Interviewer: The target is the sulfur carrier protein ThiS: MNISVNGEPRQVAPGTPLDDVVRTLTAAPSGVAAALNETVVPRTRWSSTSLAEGDRVEILTAVQGG

The starting minibinder is: SLIRSMVKELLKGAEPDRTLEETFGNVKFSLIFDDKINVKEIEIKGGKVRKYPANIDINSEDDIEDLVEFVELAVFKALQ

Predicted starting complex, target first:
């Protein structure tokens, strides 16, 4: 199924939890936040939040300098 | 961080149907509360206006810490 992550197309299996998508971008234990379809998703709900076709995921991380 | 402290101070002013805002640099950020004093929306204004619906109970310690981190990271992104 097709979603977007920070505006880029991504293909994932049906029923993929948001936590899996976050972990593909970062393993950091802190300094990471997420929104699904513009709605804030607290960290405690990432593993129980299943993605659907056309979902828009925004993942906020600390700024990378170089 | 200073932003985290600013968000925590805004949360102390939570009241039904209130909007509270603060400014860090050229970024304004707002917490909008519903009639049950949940955070229902966050706005980040730093050139673009970014609106993030939420449903965060201010009495949930874990959800509040996650909200504080979300606002901090969103403000930092807007400063770039």
């Amino acid at each position: 199924m097709n979603i977007s992550v920070n505006g880029e197309p991504r293909q994932v299996a049906p029923g993929t939890p948001l936590d899996d998508v976050v972990r593909t971008l970062t393993a950091a234990p802190s300094g990471v936040a997420a929104a699904l379809n513009e709605t804030v998703v607290p960290r405690t709900r990432w593993s129980s939040t299943s993605l659907a076709e056309g979902d828009r995921v925004e993942i906020l991380t600390a700024v990378q300098g170089g | 961080s200073l932003i985290r402290s600013m968000v925590k101070e805004l949360l102390k002013g939570a009241e039904p149907d209130r909007t509270l805002e603060e400014t860090f640099g050229n970024v304004k950020f707002s917490l909008i509360f519903d009639d049950k004093i949940n955070v229902k929306e966050i706005e980040i204004k730093g050139g673009k206006v970014r609106k993030y619906p939420a449903n965060i109970d201010i009495n949930s310690e874990d959800d509040i810490e996650d909200l504080v981190e979300f606002v901090e990271l969103a403000v930092f992104k807007a400063l770039q």

Every structure and binding outcome discussed here comes from computation, not experiment.

What does the binder mutation D35E do?

Designer: D35 sits in a loop with no lasting contact with ThiS. Predicted binding is weaker with glutamate, so the starting design stays. E35 makes no steady contact either, which leaves the loss unexplained.

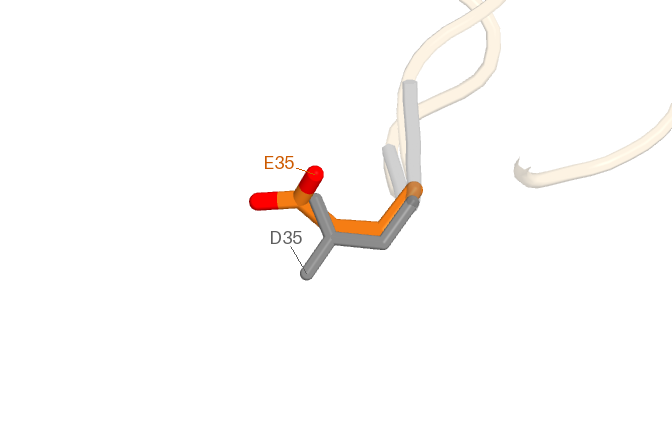
D35E, with the old side chain gray and the new one orange; target residues, blue in close-ups, are too distant to appear. Only one of the repeated predictions is pictured each time, with dashes for its possible hydrogen bonds; the text goes by what most predictions agree on, which may be fewer bonds.

Interviewer: What about D63I+L73Y, both in the binder's second helix?

Designer: D63 touches target P42, hydrogen-bonds to T44 and forms a salt bridge with R45, while L73 lies against target G31 to A33 and L60 to A62. The pair is expected to reduce affinity greatly and is dropped. I63 only grazes the target; Y73 keeps leucine's neighbors and bonds to the target's G31 backbone. Lost charge pairing or aromatic bulk could be responsible.

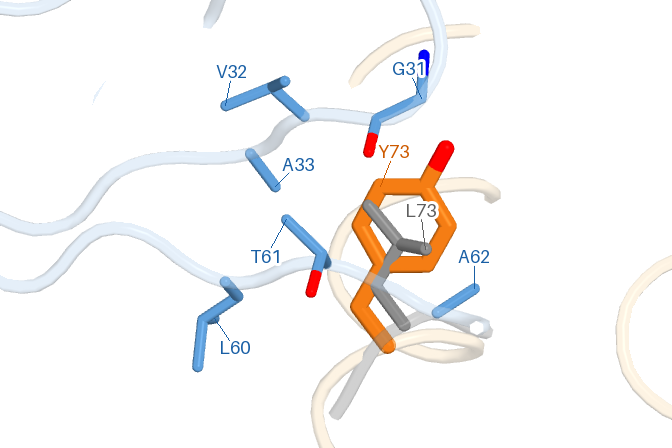
L73Y among target G31 to A33 and L60 to A62.

Interviewer: And F70H+A74S, in the same helix?

Designer: F70 rests on target A33, A34, A35, V40 and L60, and A74 just brushes that leucine. Predicted binding is far weaker, so the starting design remains. No reliable bound arrangement emerges. Polar side chains probably suit this hydrophobic patch poorly, though their separate effects are unknown.

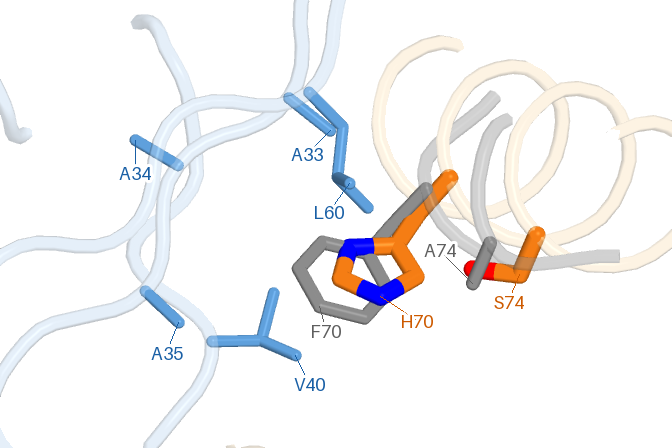
F70H+A74S beside target A33, A34, A35, V40 and L60.

Interviewer: How does P53R+D63E fare?

Designer: P53, in the binder's fourth strand, touches target E38 and pairs with the V40 backbone; D63 meets target P42, T44 and R45. These mutations are expected to enhance affinity, giving the best design so far. R53 adds backbone pairing with target E38 and leans on T39. E63 keeps the salt bridge, and the binder's N55 backbone gains a hydrogen bond to target R45. Replacing proline frees a backbone NH, and glutamate reaches farther than aspartate, so either could help.

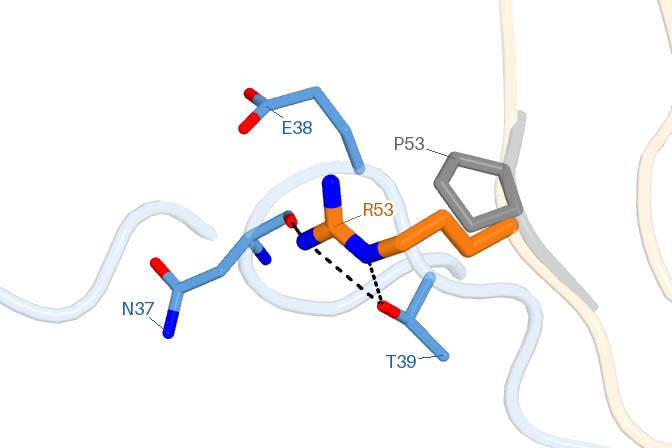
P53R near target N37, E38 and T39.

Interviewer: From there, what does D66N+L73H do?

Designer: Helical D66 touches target P42 and R43 and bonds to the R43 and T44 backbone; L73 covers the patch around target V32 and L60. Predicted binding is much weaker, and neither mutation is kept. N66 retains only target P42, and binder E63 loses its salt bridge. H73 bonds to the backbone of target G31 and A62, which may not repay the cost of burying a polar ring.

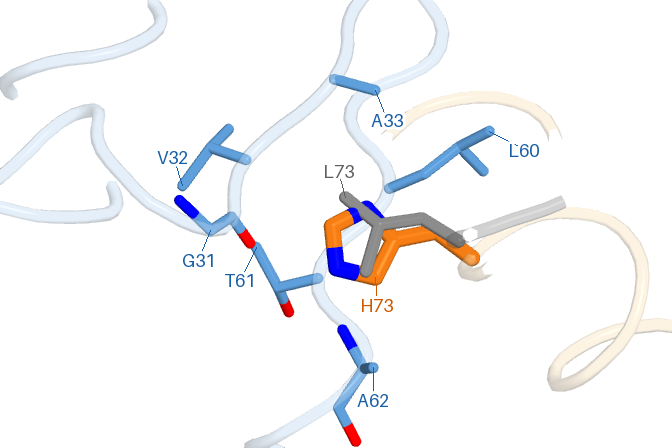
L73H with target G31 to A33 and L60 to A62.

Interviewer: What about D66S alone?

Designer: It replaces the same aspartate beside target P42 to T44. Predicted binding is stronger, making this the best design so far. S66 still touches target P42 and bonds to the R43 backbone. A small hydroxyl plausibly makes that bond without the cost of stripping water from a charge.

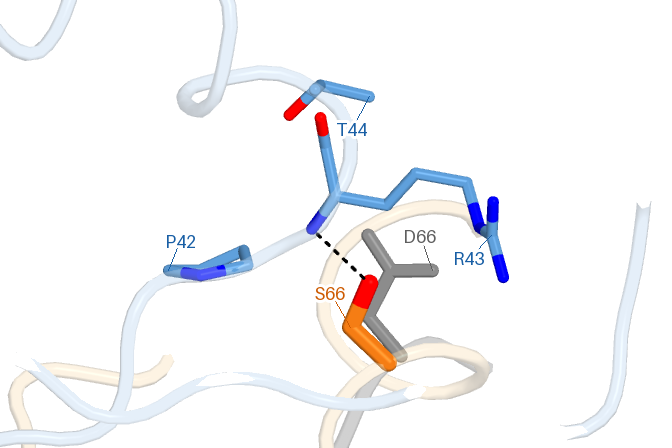
D66S beside target P42, R43 and T44.

Interviewer: What happens with A54V+E69I?

Designer: Loop residue A54 touches target V40. Helical E69 contacts target G31, bonds to its backbone and forms a salt bridge with R43. The pair is expected to enhance affinity and is carried forward. Yet V54 only skims target V40, I69 only skims target G31 to A33, and binder L73 loses some packing. The contacts don't explain the gain, and neither mutation can take the credit alone.

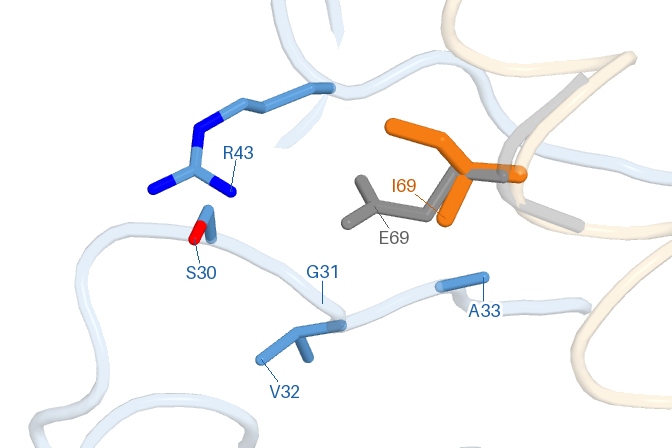
E69I near target S30 to A33 and R43.

Interviewer: And I56D?

Designer: I56, in a binder loop, rests against target P42. Predicted binding is about the same, so isoleucine stays. D56 has no steady contact, but binder I58 takes over at target P42, and binder D57 replaces N55 at target R45, adding a salt bridge. The loop seems able to compensate.

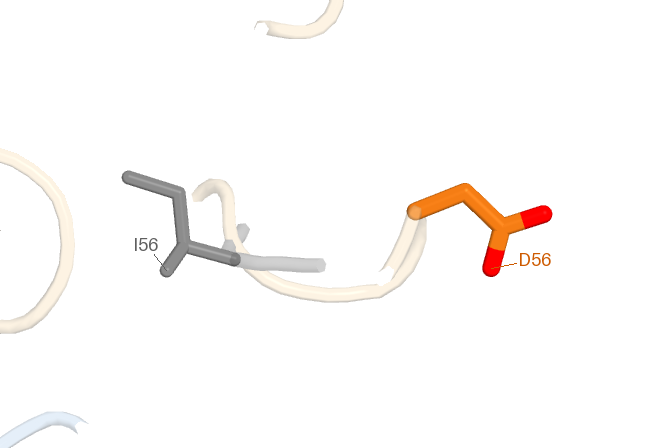
I56D, with the old binder laid onto the new pose and no target residue near enough to draw.

Interviewer: What comes of E63I+F70W?

Designer: E63 touches target P42 and pairs with R45, while F70 covers the central hydrophobic patch. A large reduction in affinity is expected, so both are discarded. W70 keeps phenylalanine's partners and adds target E58; I63 keeps target P42 but cannot form the salt bridge. That loss, crowding by the larger ring, or both may be to blame.

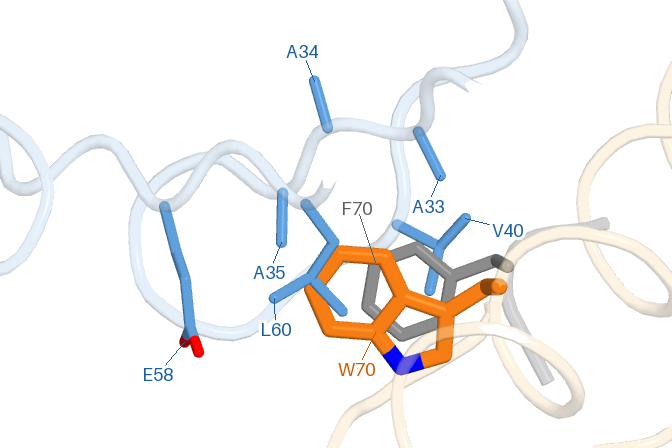
F70W against target A33 to A35, V40, E58 and L60.

Interviewer: How about N26D+F76L?

Designer: Neither N26, in a loop, nor F76, in the second helix, steadily touches ThiS. Predicted affinity is essentially unchanged, and the pair is not adopted. The replacements make no lasting contact either, which probably explains the indifference.

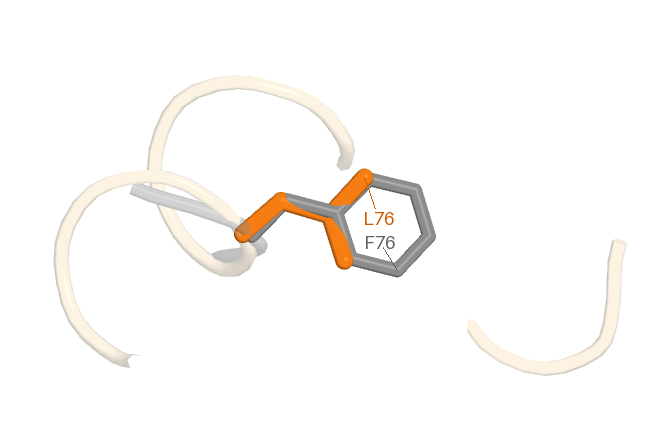
F76L, with no target residue close enough to show.

Interviewer: What does R53S+I56R do?

Designer: R53 pairs with the backbone of target E38 and V40, touches T39, and hydrogen-bonds to T39 and the N37 backbone. I56 touches target P42. Predicted binding holds about level, so the best design so far stands. S53 preserves the backbone pairing and packing, suggesting these matter more than arginine's extra bonds. R56 makes no steady contact, and binder D57 and I58 again step in.

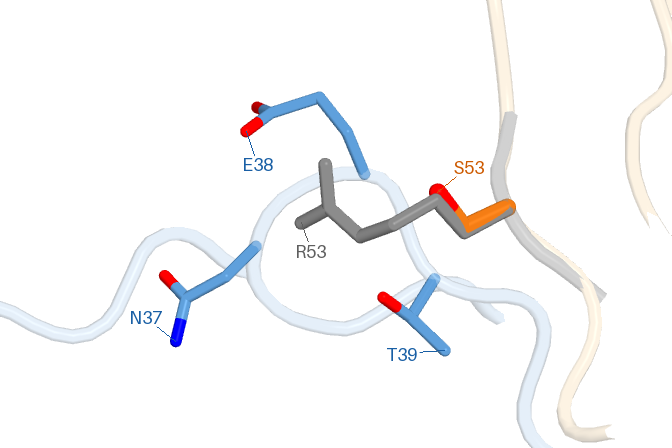
R53S alongside target N37, E38 and T39.

Interviewer: And L10M, in the binder's first helix?

Designer: L10 has no persistent target contact. The mutation is expected to leave affinity much as it is, and is not kept. M10 likewise stays off the interface, so this conservative swap presumably changes little that ThiS encounters.

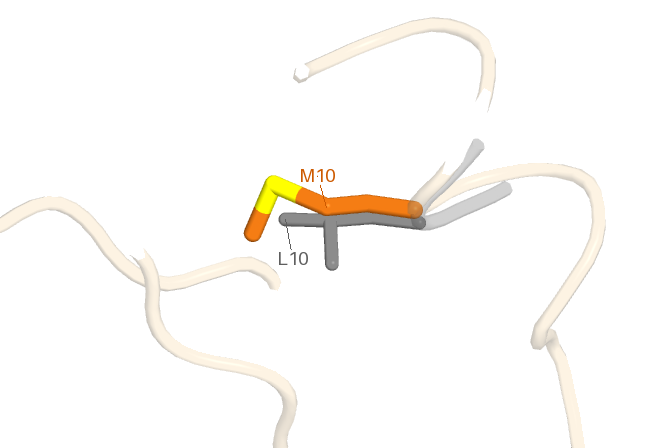
L10M, with no target residue within drawing range.

Interviewer: What about R53H+F70K?

Designer: R53 runs along target N37 to V40, and F70 sits on the target's alanines, V40 and L60. Predicted binding is far weaker, and the pair is rejected. The model finds no dependable placement for the binder. Putting lysine's charge on a hydrophobic patch is the likely problem, although H53 may contribute.

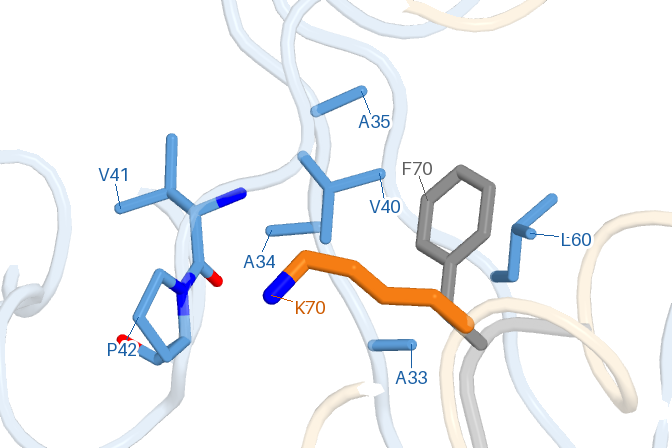
F70K laid onto the earlier design's pose, near target A33 to A35, V40 to P42 and L60.

Interviewer: How does S66R+V71I turn out?

Designer: S66 touches target P42 and bonds to the R43 backbone; V71, in the same binder helix, has no steady contact. The pair is expected to reduce affinity sharply and is set aside. R66 keeps target P42 but loses the hydrogen bond, and binder N55, I56 and D62 lose their holds on target R45, P42 and T44. A long cation may fit badly near the target's arginines, but I71's share is unknown.

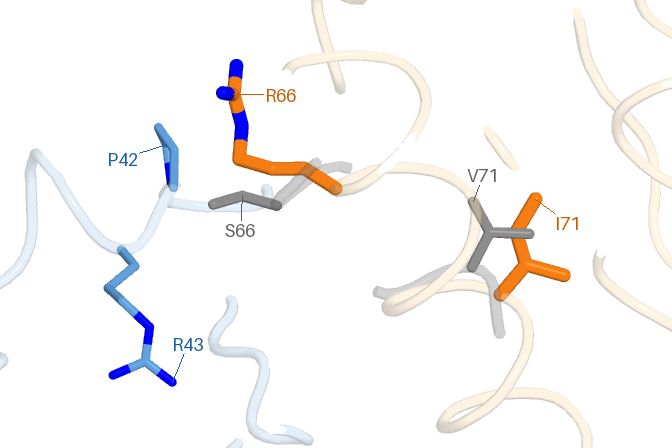
S66R+V71I with target P42 and R43.

Interviewer: What does F70R do by itself?

Designer: F70's ring lies on target A33 to A35, V40 and L60. With arginine, predicted binding is much weaker, so phenylalanine stays. No trustworthy complex forms in the model. This single mutation isolates the position and suggests the patch needs a nonpolar partner.

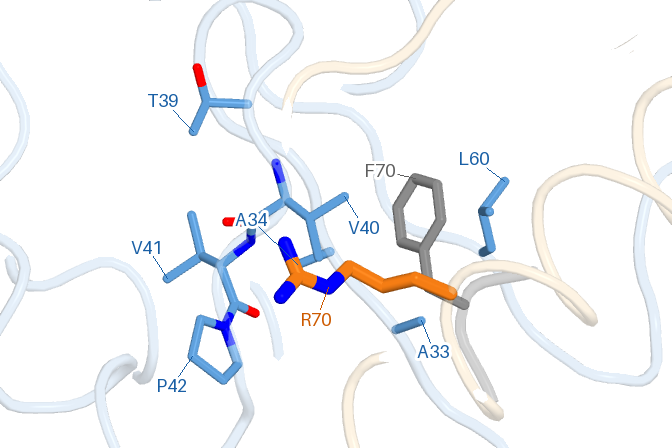
F70R laid onto the earlier design's pose, near target A33, A34, T39 to P42 and L60.

Interviewer: And E63D, restoring the starting residue?

Designer: E63 contacts target P42 and pairs with R45. Shortening it is expected to reduce affinity greatly, so glutamate remains. D63 has no steady contact, and binder N55, I56 and D62 lose theirs too. The charge is identical, so reach probably matters in this version of the binder, even though aspartate makes the salt bridge in the starting design.

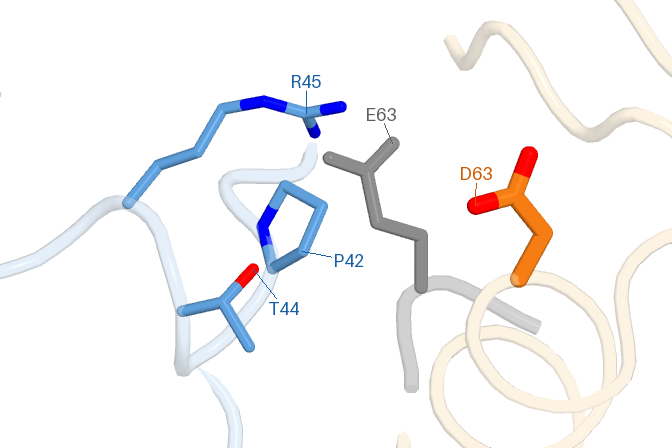
E63D near target P42, T44 and R45.

Interviewer: What happens with R50Y+L73K?

Designer: R50, in the fourth strand, has no lasting target contact; L73 now touches target V32, L60, T61 and A62. Predicted binding is weaker, and neither is retained. Y50 stays off the interface, while K73 gains target G31 but loses V32 and A62. Lysine probably covers this largely nonpolar surface less well, though Y50 could also matter.

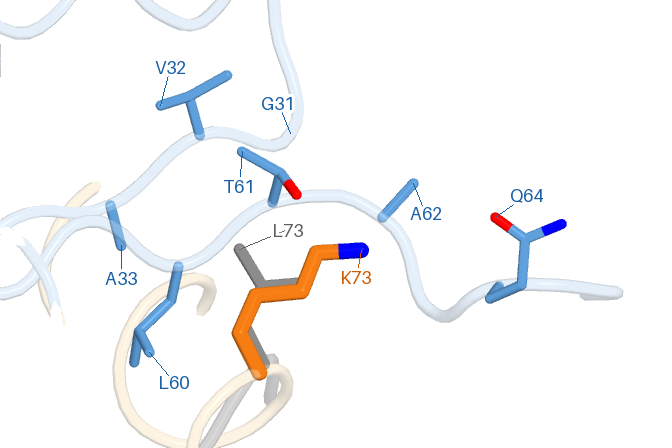
L73K among target G31 to A33, L60 to A62 and Q64.

Interviewer: How about I42L+L73I?

Designer: Binder I42, in the third strand, grazes target V40, and L73 spans target V32 and L60 to A62. These mutations are expected to reduce affinity and are left out. L42 makes no steady contact, I73 trades target A62 for G31, and binder K77 loses its salt bridge to target E58. Shape may count alongside hydrophobicity, but the two effects cannot be separated.

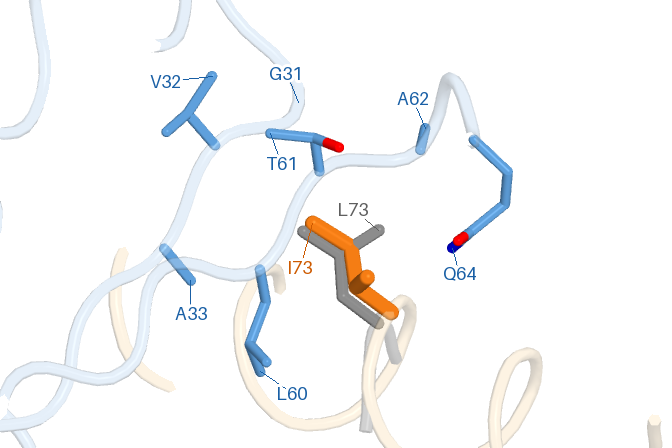
L73I beside target G31 to A33, L60 to A62 and Q64.

Interviewer: And L73E?

Designer: L73 again starts against target V32 and L60 to A62. Predicted binding is far weaker, so leucine stays. E73 keeps target L60 to A62 but loses V32. Partly burying a carboxylate with no positive partner is the probable cost.

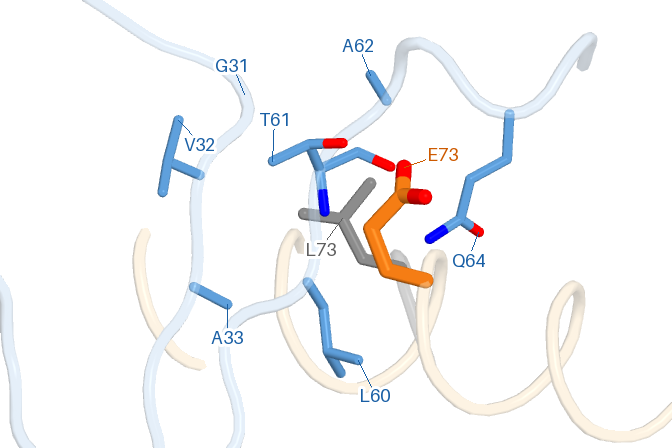
L73E facing target G31 to A33, L60 to A62 and Q64.

Interviewer: Which design is best overall?

Designer: The one carrying P53R+A54V+D63E+D66S+E69I, whose predicted binding is far stronger than the starting design's: SLIRSMVKELLKGAEPDRTLEETFGNVKFSLIFDDKINVKEIEIKGGKVRKYRVNIDINSEDEIESLVIFVELAVFKALQ

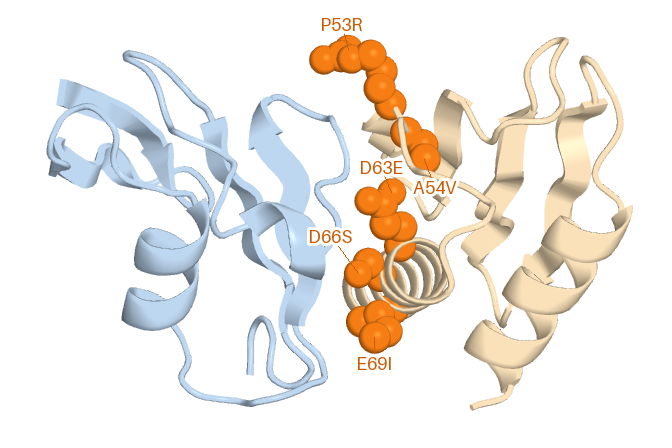
The whole final complex, with the target pale blue, the binder pale orange and side chains that differ from the start as orange spheres.

Interviewer: What does ThiS want from a binder?

Designer: The predictions favor a hydrophobic center: phenylalanine at binder position 70 on target A33 to A35, V40 and L60, and leucine at binder position 73 against target V32 and L60 to A62. Every design replacing either has weaker predicted binding. The case against charge there is clearest, because the other replacements come with a second mutation.

Beside that center, they favor a strand pairing with the backbone of target E38 and V40, which arginine or serine at binder position 53 supports. Around target P42 to R45, they favor a small, neutral hydrogen-bonding residue at binder position 66 and glutamate at 63 to reach target R45. Binder Y52 hydrogen-bonds to target E58 and binder K77 forms a salt bridge with it, though neither is varied. Binder position 56 appears tolerant, and the starting salt bridge from 69 appears dispensable.

The predictions argue against charge on the hydrophobic patches and a shorter acid at binder position 63. Less certainly, they also disfavor a nonpolar residue at 63 and a bulky cation at 66.